# Mutating a minibinder against an Rrf2 family transcriptional regulator

Target, a bacterial Rrf2 family regulator: MSASSKLSNSVKALCFLAKHHPVPQNSACISMDTGINASKLRRHLSALAKAGILRTIQGAAGGFVLKKAPEDIHLQEIYCALEDRKAFHLDITTNPDNTVEETTIVNNYFLDLFTEIQVEIEDKMRTIKLSHIINHISDNKGV

Starting binder, 76 residues: SAEEFMKRQIERMIERFRSRIENEKLLSRSFVEQTIEIAKQLLAQAKNPEIRELLKELIAVLEEMLRRIKEREAAQ

In silico complex, binder last:
């Protein structure tokens, strides 16, 4: 399972917001800096706000601002906020003969395997803080 | 045997999910919902009573994790 462009684009937007914190940034400003399509960006920003990562500020000078410090924002919660609800599924037939037992064994095996992989991915993401990414960018930008 | 292997796999999954709930290491909502759906499909096909009971327990623990996820989302 690989990271989606949703995740990397959202991290870019969050880095921009962190850079300008506490000044709210509207989607147009973020879109210009990041190069992310404005429609996709608005969808991502809305999801991040719903997940408690961003806060919206109303009015002419409004926009988005981080709700938590970058050291309190983990990649896993960003992933969860953006996760596509399209299901991973096993193709399970309803044939009632004896081959159903073999299919069940195989399906259970892959369920366990995909679960293990997903757990490992999410646990790794839990160790990665937004602050780590921001610091990495700053360290390499000065080269 | 295949059945004993399946029992151990399901038991391991149950224990893993319980431990994660206790440690507040919730998984993504989409993954938990998908896993519940798959477990229900496996239950519909399972004939061995012990495997059926383990699948019911797996579903119950996953539904508890989903409930915790929804509570966290509502609190935000």
């Amino acid at each position: 399972m690989s990271a989606s462009s949703k995740l990397s684009n959202s991290v870019k937007a969050l880095c921009f917001l962190a850079k300008h914190h506490p000044v709210p940034q509207n989607s147009a400003c973020i879109s210009m800096d990041t190069g992310i399509n404005a429609s996709k960006l608005r969808r991502h920003l809305s999801a991040l706000a719903k997940a408690g990562i961003l806060r919206t500020i109303q009015g002419a000078a409004g926009g988005f601002v981080l709700k938590k410090a970058p050291e309190d924002i983990h990649l896993q919660e960003i992933y969860c906020a953006l996760e596509d609800r399209k299901a991973f599924h096993l193709d399970i037939t309803t044939n009632p003969d004896n081959t159903v037992e073999e299919t069940t064994i195989v399906n259970n095996y892959f369920l366990d395997l995909f679960t293990e992989i997903q757990v490992e991915i999410e646990d790794k993401m839990r160790t990665i803080k937004l602050s780590h990414i921001i610091n990495h960018i700053s360290d390499n930008k000065g080269v | 045997s295949a059945e004993e292997f399946m029992k151990r796999q399901i038991e391991r999954m149950i224990e893993r999910f319980r431990s994660r709930i206790e440690n507040e290491k919730l998984l993504s909502r989409s993954f938990v919902e998908q896993t519940i759906e798959i477990a229900k499909q496996l239950l519909a096909q399972a004939k061995n009573p012990e495997i059926r009971e383990l699948l019911k327990e797996l579903i119950a623990v996953l539904e508890e994790m989903l409930r915790r996820i929804k509570e966290r989302e509502a609190a935000q």

The site centred on the target helix running from V100 to R126, with the neighbouring loop from E83 to T94. The binder's first two helices and their connecting loop lay across it.

Nothing was made or assayed: all structures and binding effects here are predictions. Each step mutated the best binder so far, called the parent sequence.

## 1. Q45->F

Q45->F left computed binding about level. In binder helix 2, glutamine had only grazed target I92, T94 and T104. Phenylalanine packed against T94 without evident benefit and was not kept.

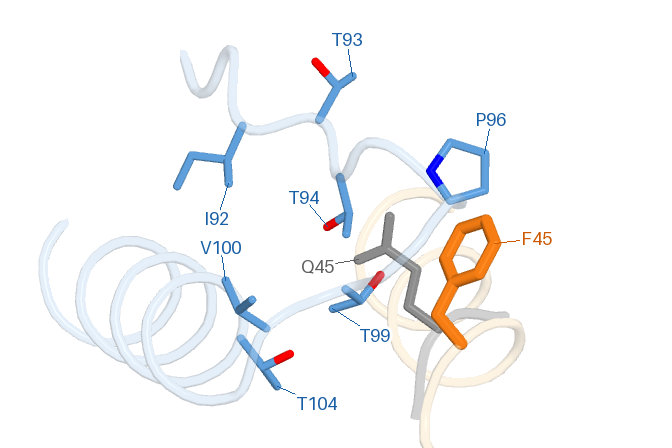
Q45->F near target I92, T94 and T104, with the old side chain gray, the new one orange and target residues blue. Throughout, dashed lines are the polar contacts of just the one model drawn; the text goes by what most predictions agree on, which may be fewer bonds.

## 2. I38->V

With I38->V, the modelled interface was essentially unchanged. The smaller valine still reached target L90 and L111 from helix 2, suggesting that either branched hydrophobic residue suited this patch. Isoleucine stayed.

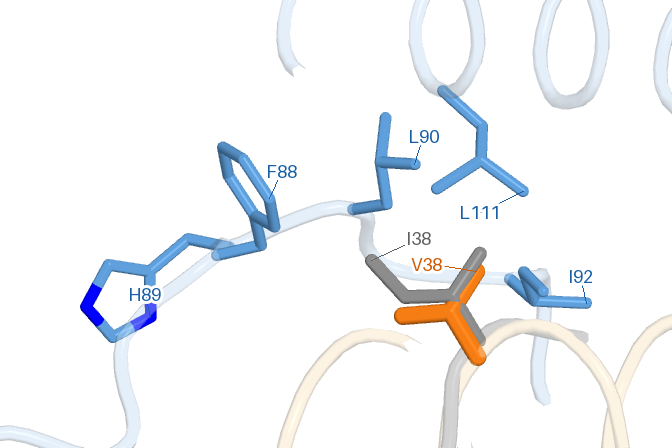
I38->V beside target L90 and L111.

## 3. Q34->W

Q34->W was computed to be favorable. Glutamine in helix 2 had touched target F88 and hydrogen-bonded to its backbone. Tryptophan preserved both interactions and extended to target K86, L90, L111 and F114. Its broad ring probably covered more hydrophobic surface while still supplying a hydrogen-bond donor. W34 joined the parent sequence.

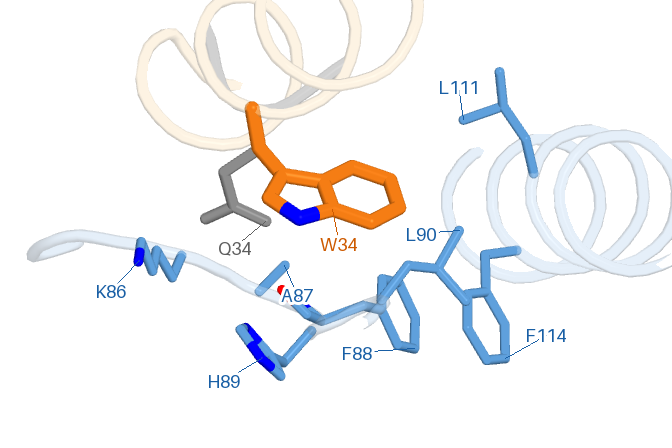
Q34->W among target F88, L90, L111 and F114.

## 4. Q9->L and A46->V

Computed binding went up with Q9->L and A46->V. In helix 1, leucine traded glutamine's hydrogen bond to target N108 for packing against N108, Y109 and D112. In the loop after helix 2, valine reached target T104, where alanine had made no steady contact. The added nonpolar packing may have helped, though neither mutation was isolated. Both were carried forward.

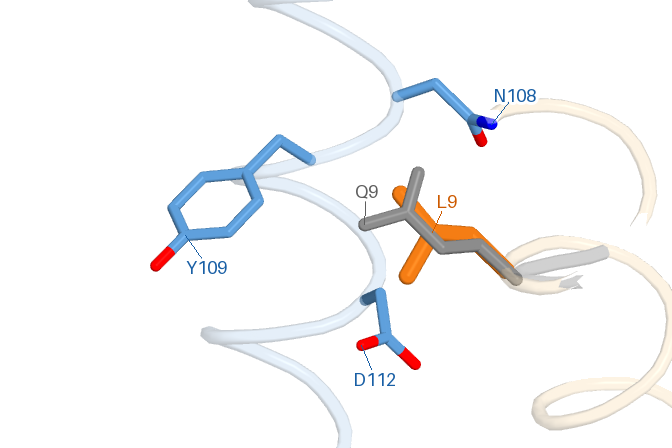
Q9->L beside target N108, Y109 and D112.

## 5. R52->K

R52->K made little difference to the modelled interaction. Neither side chain at this helix 3 position steadily touched the target, and the charge was conserved. The parent sequence stood.

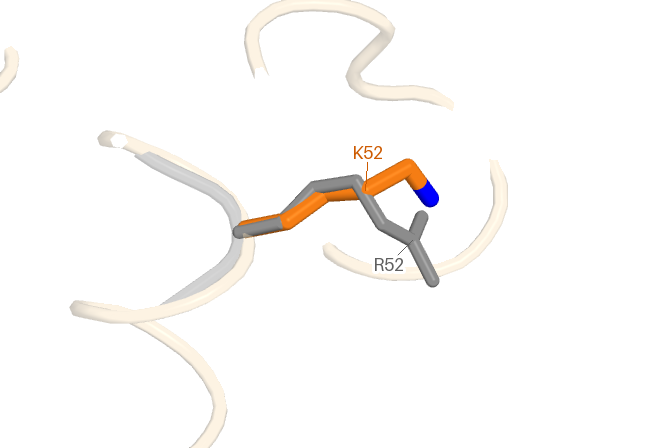
R52->K, with no target residue close enough to draw.

## 6. E11->R and I38->V

Pairing E11->R with I38->V was computed to be roughly neutral. Position 11 in helix 1 had no steady target contact with either charge. V38 held target I92 and L111 but lost L90, apparently a tolerable loss. Neither mutation was adopted.

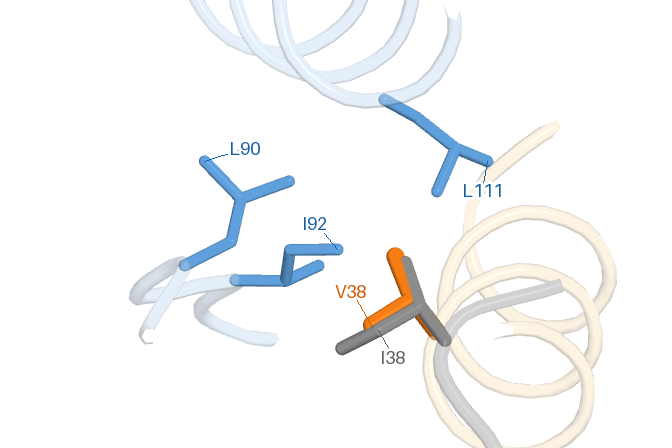
I38->V near target L90, I92 and L111.

## 7. R16->Q and K25->Q

After R16->Q and K25->Q, the modelled interaction got weaker. From helix 1, R16 had formed a salt bridge with target D112, hydrogen-bonded to T115 and packed against E116 and V119. Neutral glutamine retained only V119. In the loop, Q25 rested against target R126, which lysine had merely brushed. Losing the arginine's polar contacts was the likelier cause, although the pair was not separated. Both were dropped.

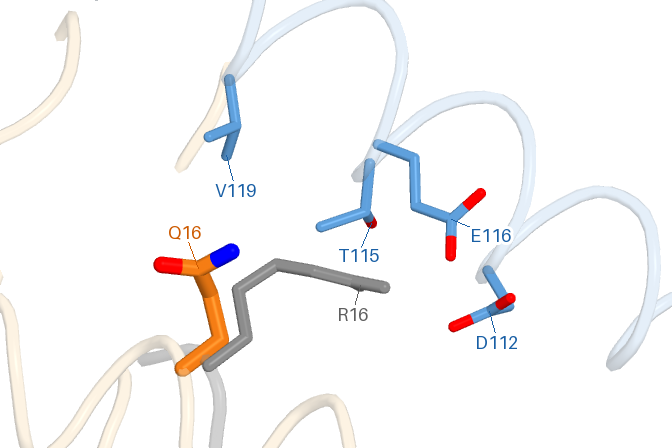
R16->Q facing target D112, T115, E116 and V119.

## 8. M13->F

M13->F sent computed binding sharply down. Methionine in helix 1 had lain against target L111 and D112, whereas phenylalanine touched L111 and T115. Nearby, binder F5 lost target I105, and binder M6 lost T104 and I105. The rigid ring may have shifted a helix that flexible methionine allowed to sit closely. M13 remained.

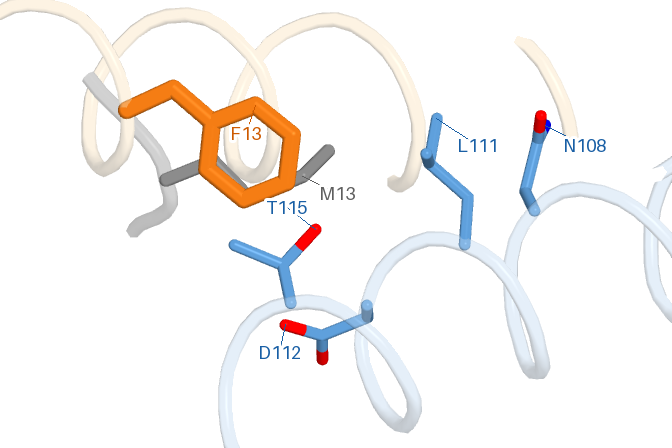
M13->F near target L111, D112 and T115.

## 9. L27->Y and R52->K

The modelled interface improved with L27->Y and R52->K. In the loop between helices 1 and 2, tyrosine kept leucine's packing on target V119 and E122, and added packing and a hydrogen bond with D123. K52 again made no steady contact and had been neutral alone, so tyrosine probably supplied the gain. Both entered the parent sequence.

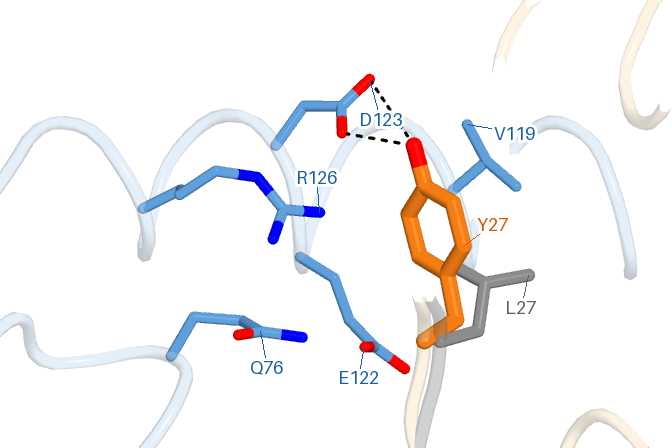
L27->Y against target V119, E122 and D123.

## 10. R12->F and R20->E

R12->F together with R20->E was computed to be strongly unfavorable. These helix 1 arginines had formed salt bridges with target D112 and D123, respectively. F12 made no steady contact, E20 placed a negative charge near D123, and binder R16 also lost its bridge to D112. Poorer charge matching along this acidic face plausibly explained the decline, with each mutation's share unknown. The arginines stayed.

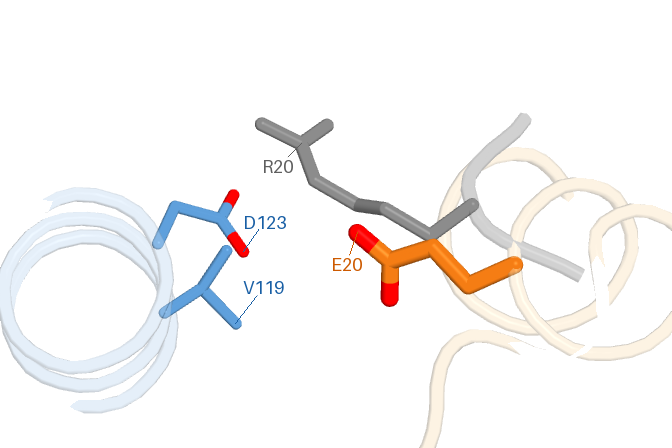
R20->E near target V119 and D123.

## 11. Y27->H and S28->H

With Y27->H and S28->H, the modelled interface deteriorated markedly. H27 lost tyrosine's contacts with target D123 and hydrogen-bonded to E122 instead. H28 kept the backbone bond to target E122 but lost serine's side-chain bond, while reaching Y79 and the D84 backbone. Losing D123 or crowding the loop could have contributed, but the contacts did not clearly account for so large a drop. Neither histidine was kept.

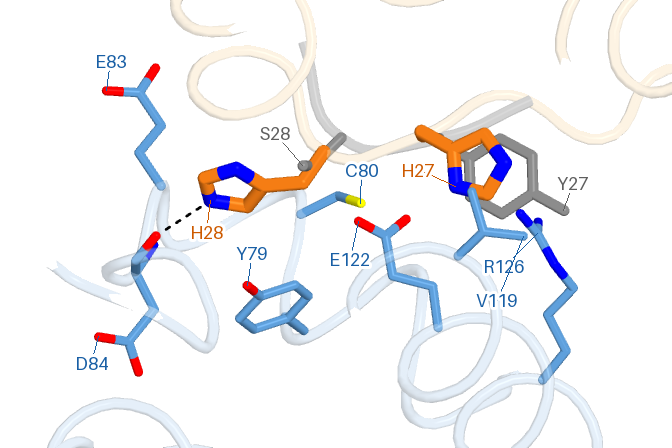
Y27->H and S28->H near target Y79, C80, D84 and E122.

## 12. T35->I and Q76->D

Computed binding went down on introducing T35->I and Q76->D. In helix 2, threonine had packed against target T115, which isoleucine hardly reached. At the binder's C-terminus, aspartate exchanged contact with target A51 for a salt bridge to K67. Binder F5 and M6 also lost contacts with target Y109 and I105, respectively. The new bridge apparently failed to offset the looser packing, and both mutations were discarded.

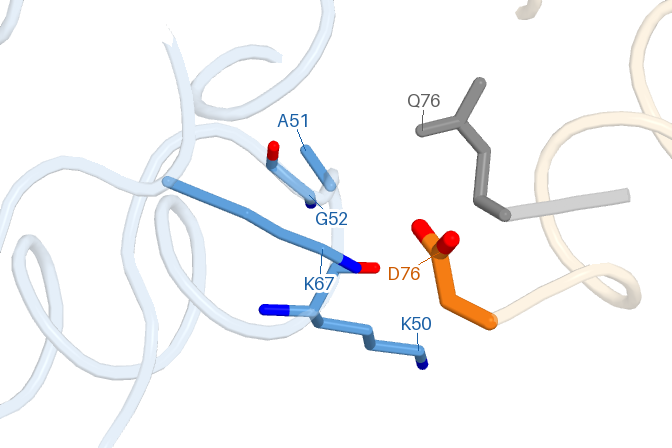
Binder Q76->D near target A51 and K67.

## 13. F17->L and F31->Y

F17->L with F31->Y was computed to be highly unfavorable, and no reliable binding arrangement emerged. From helices 1 and 2, both phenylalanines had covered target T115 and V119, with F31 also touching Q118. Shrinking one or adding a hydroxyl to the other may have spoiled a close fit, but there were no dependable contacts to confirm this. The parent sequence was retained.

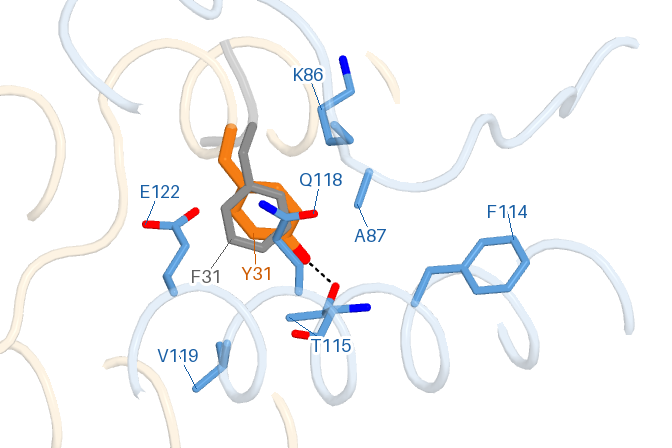
F31->Y near target T115, Q118 and V119.

## 14. S28->A

The modelled interaction held roughly steady under S28->A. Alanine lost serine's packing on target C80 and its side-chain hydrogen bond to E122, but preserved the backbone bond to E122. The hydroxyl therefore seemed dispensable, although serine stayed.

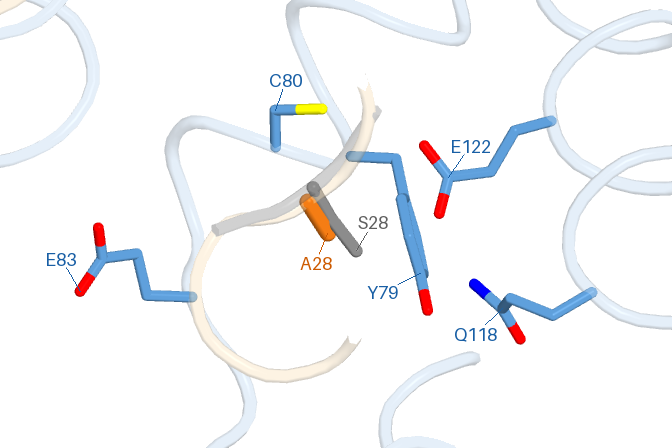
S28->A near target C80 and E122.

## 15. R16->I and L42->E

R16->I and L42->E made the modelled interaction much weaker, leaving the binder's placement uncertain. Isoleucine could not supply arginine's polar bonds to target D112 and T115. In helix 2, glutamate put a charge where leucine had packed against target I92, T104 and N108. Either could have been costly, and both were dropped.

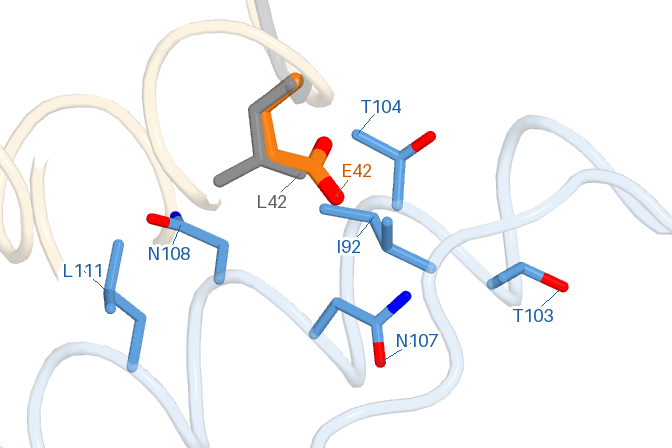
L42->E, overlaid on the parent's pose, near target I92, T104 and N108.

## 16. Q45->R

On Q45->R, computed binding fell steeply, and the complex could not be modelled with confidence. In this parent sequence, glutamine hydrogen-bonded to the target I92 backbone and touched T94. Bulky phenylalanine had been tolerated in an earlier parent, so arginine's charge or reach was a likelier problem than bulk alone, though the cause remained unresolved. Q45 stayed.

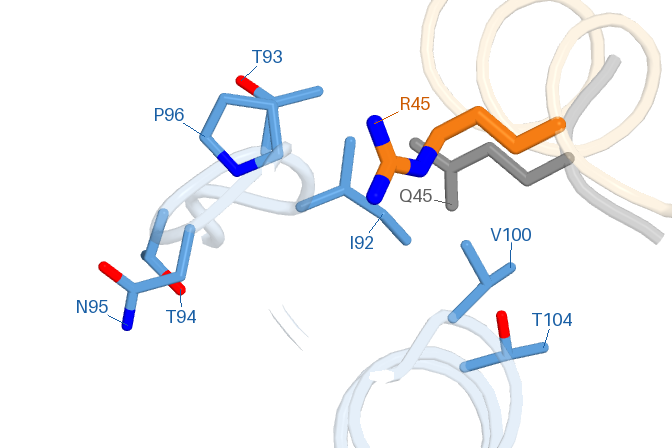
Q45->R near target I92, T94 and T104.

## The resulting binder

The best design came from step 9 and carried Q9->L, L27->Y, Q34->W, A46->V and R52->K. Its interface was confidently modelled, and its computed binding was far above that of the starting binder.

Final sequence: SAEEFMKRLIERMIERFRSRIENEKLYSRSFVEWTIEIAKQLLAQVKNPEIKELLKELIAVLEEMLRRIKEREAAQ

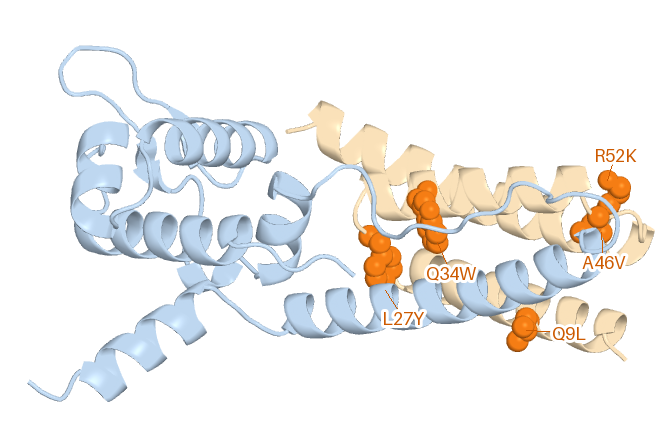
The final complex, with the target pale blue, the binder pale orange and the mutated side chains as orange spheres.

## What the target wants

The predictions favored a large aromatic with a hydrogen-bond donor at binder position 34, covering target F88, L90, L111 and F114. Tyrosine at 27 suited target V119, E122 and D123, while arginines at 12, 16 and 20 complemented the acidic face bearing D112 and D123.

Nonpolar binder residues completed the modelled interface: flexible M13 against target L111, F17 and F31 over T115 and V119, and L42 against I92 and T104. L9 and V46 were favorable as a pair. The binder tolerated isoleucine or valine at 38 and serine or alanine at 28.

The clearest single changes to avoid were phenylalanine at 13 and arginine at 45. Paired mutations also argued against removing the interface arginines, placing acids at 20 or 42, putting histidines at 27 and 28, or altering F17 and F31 together.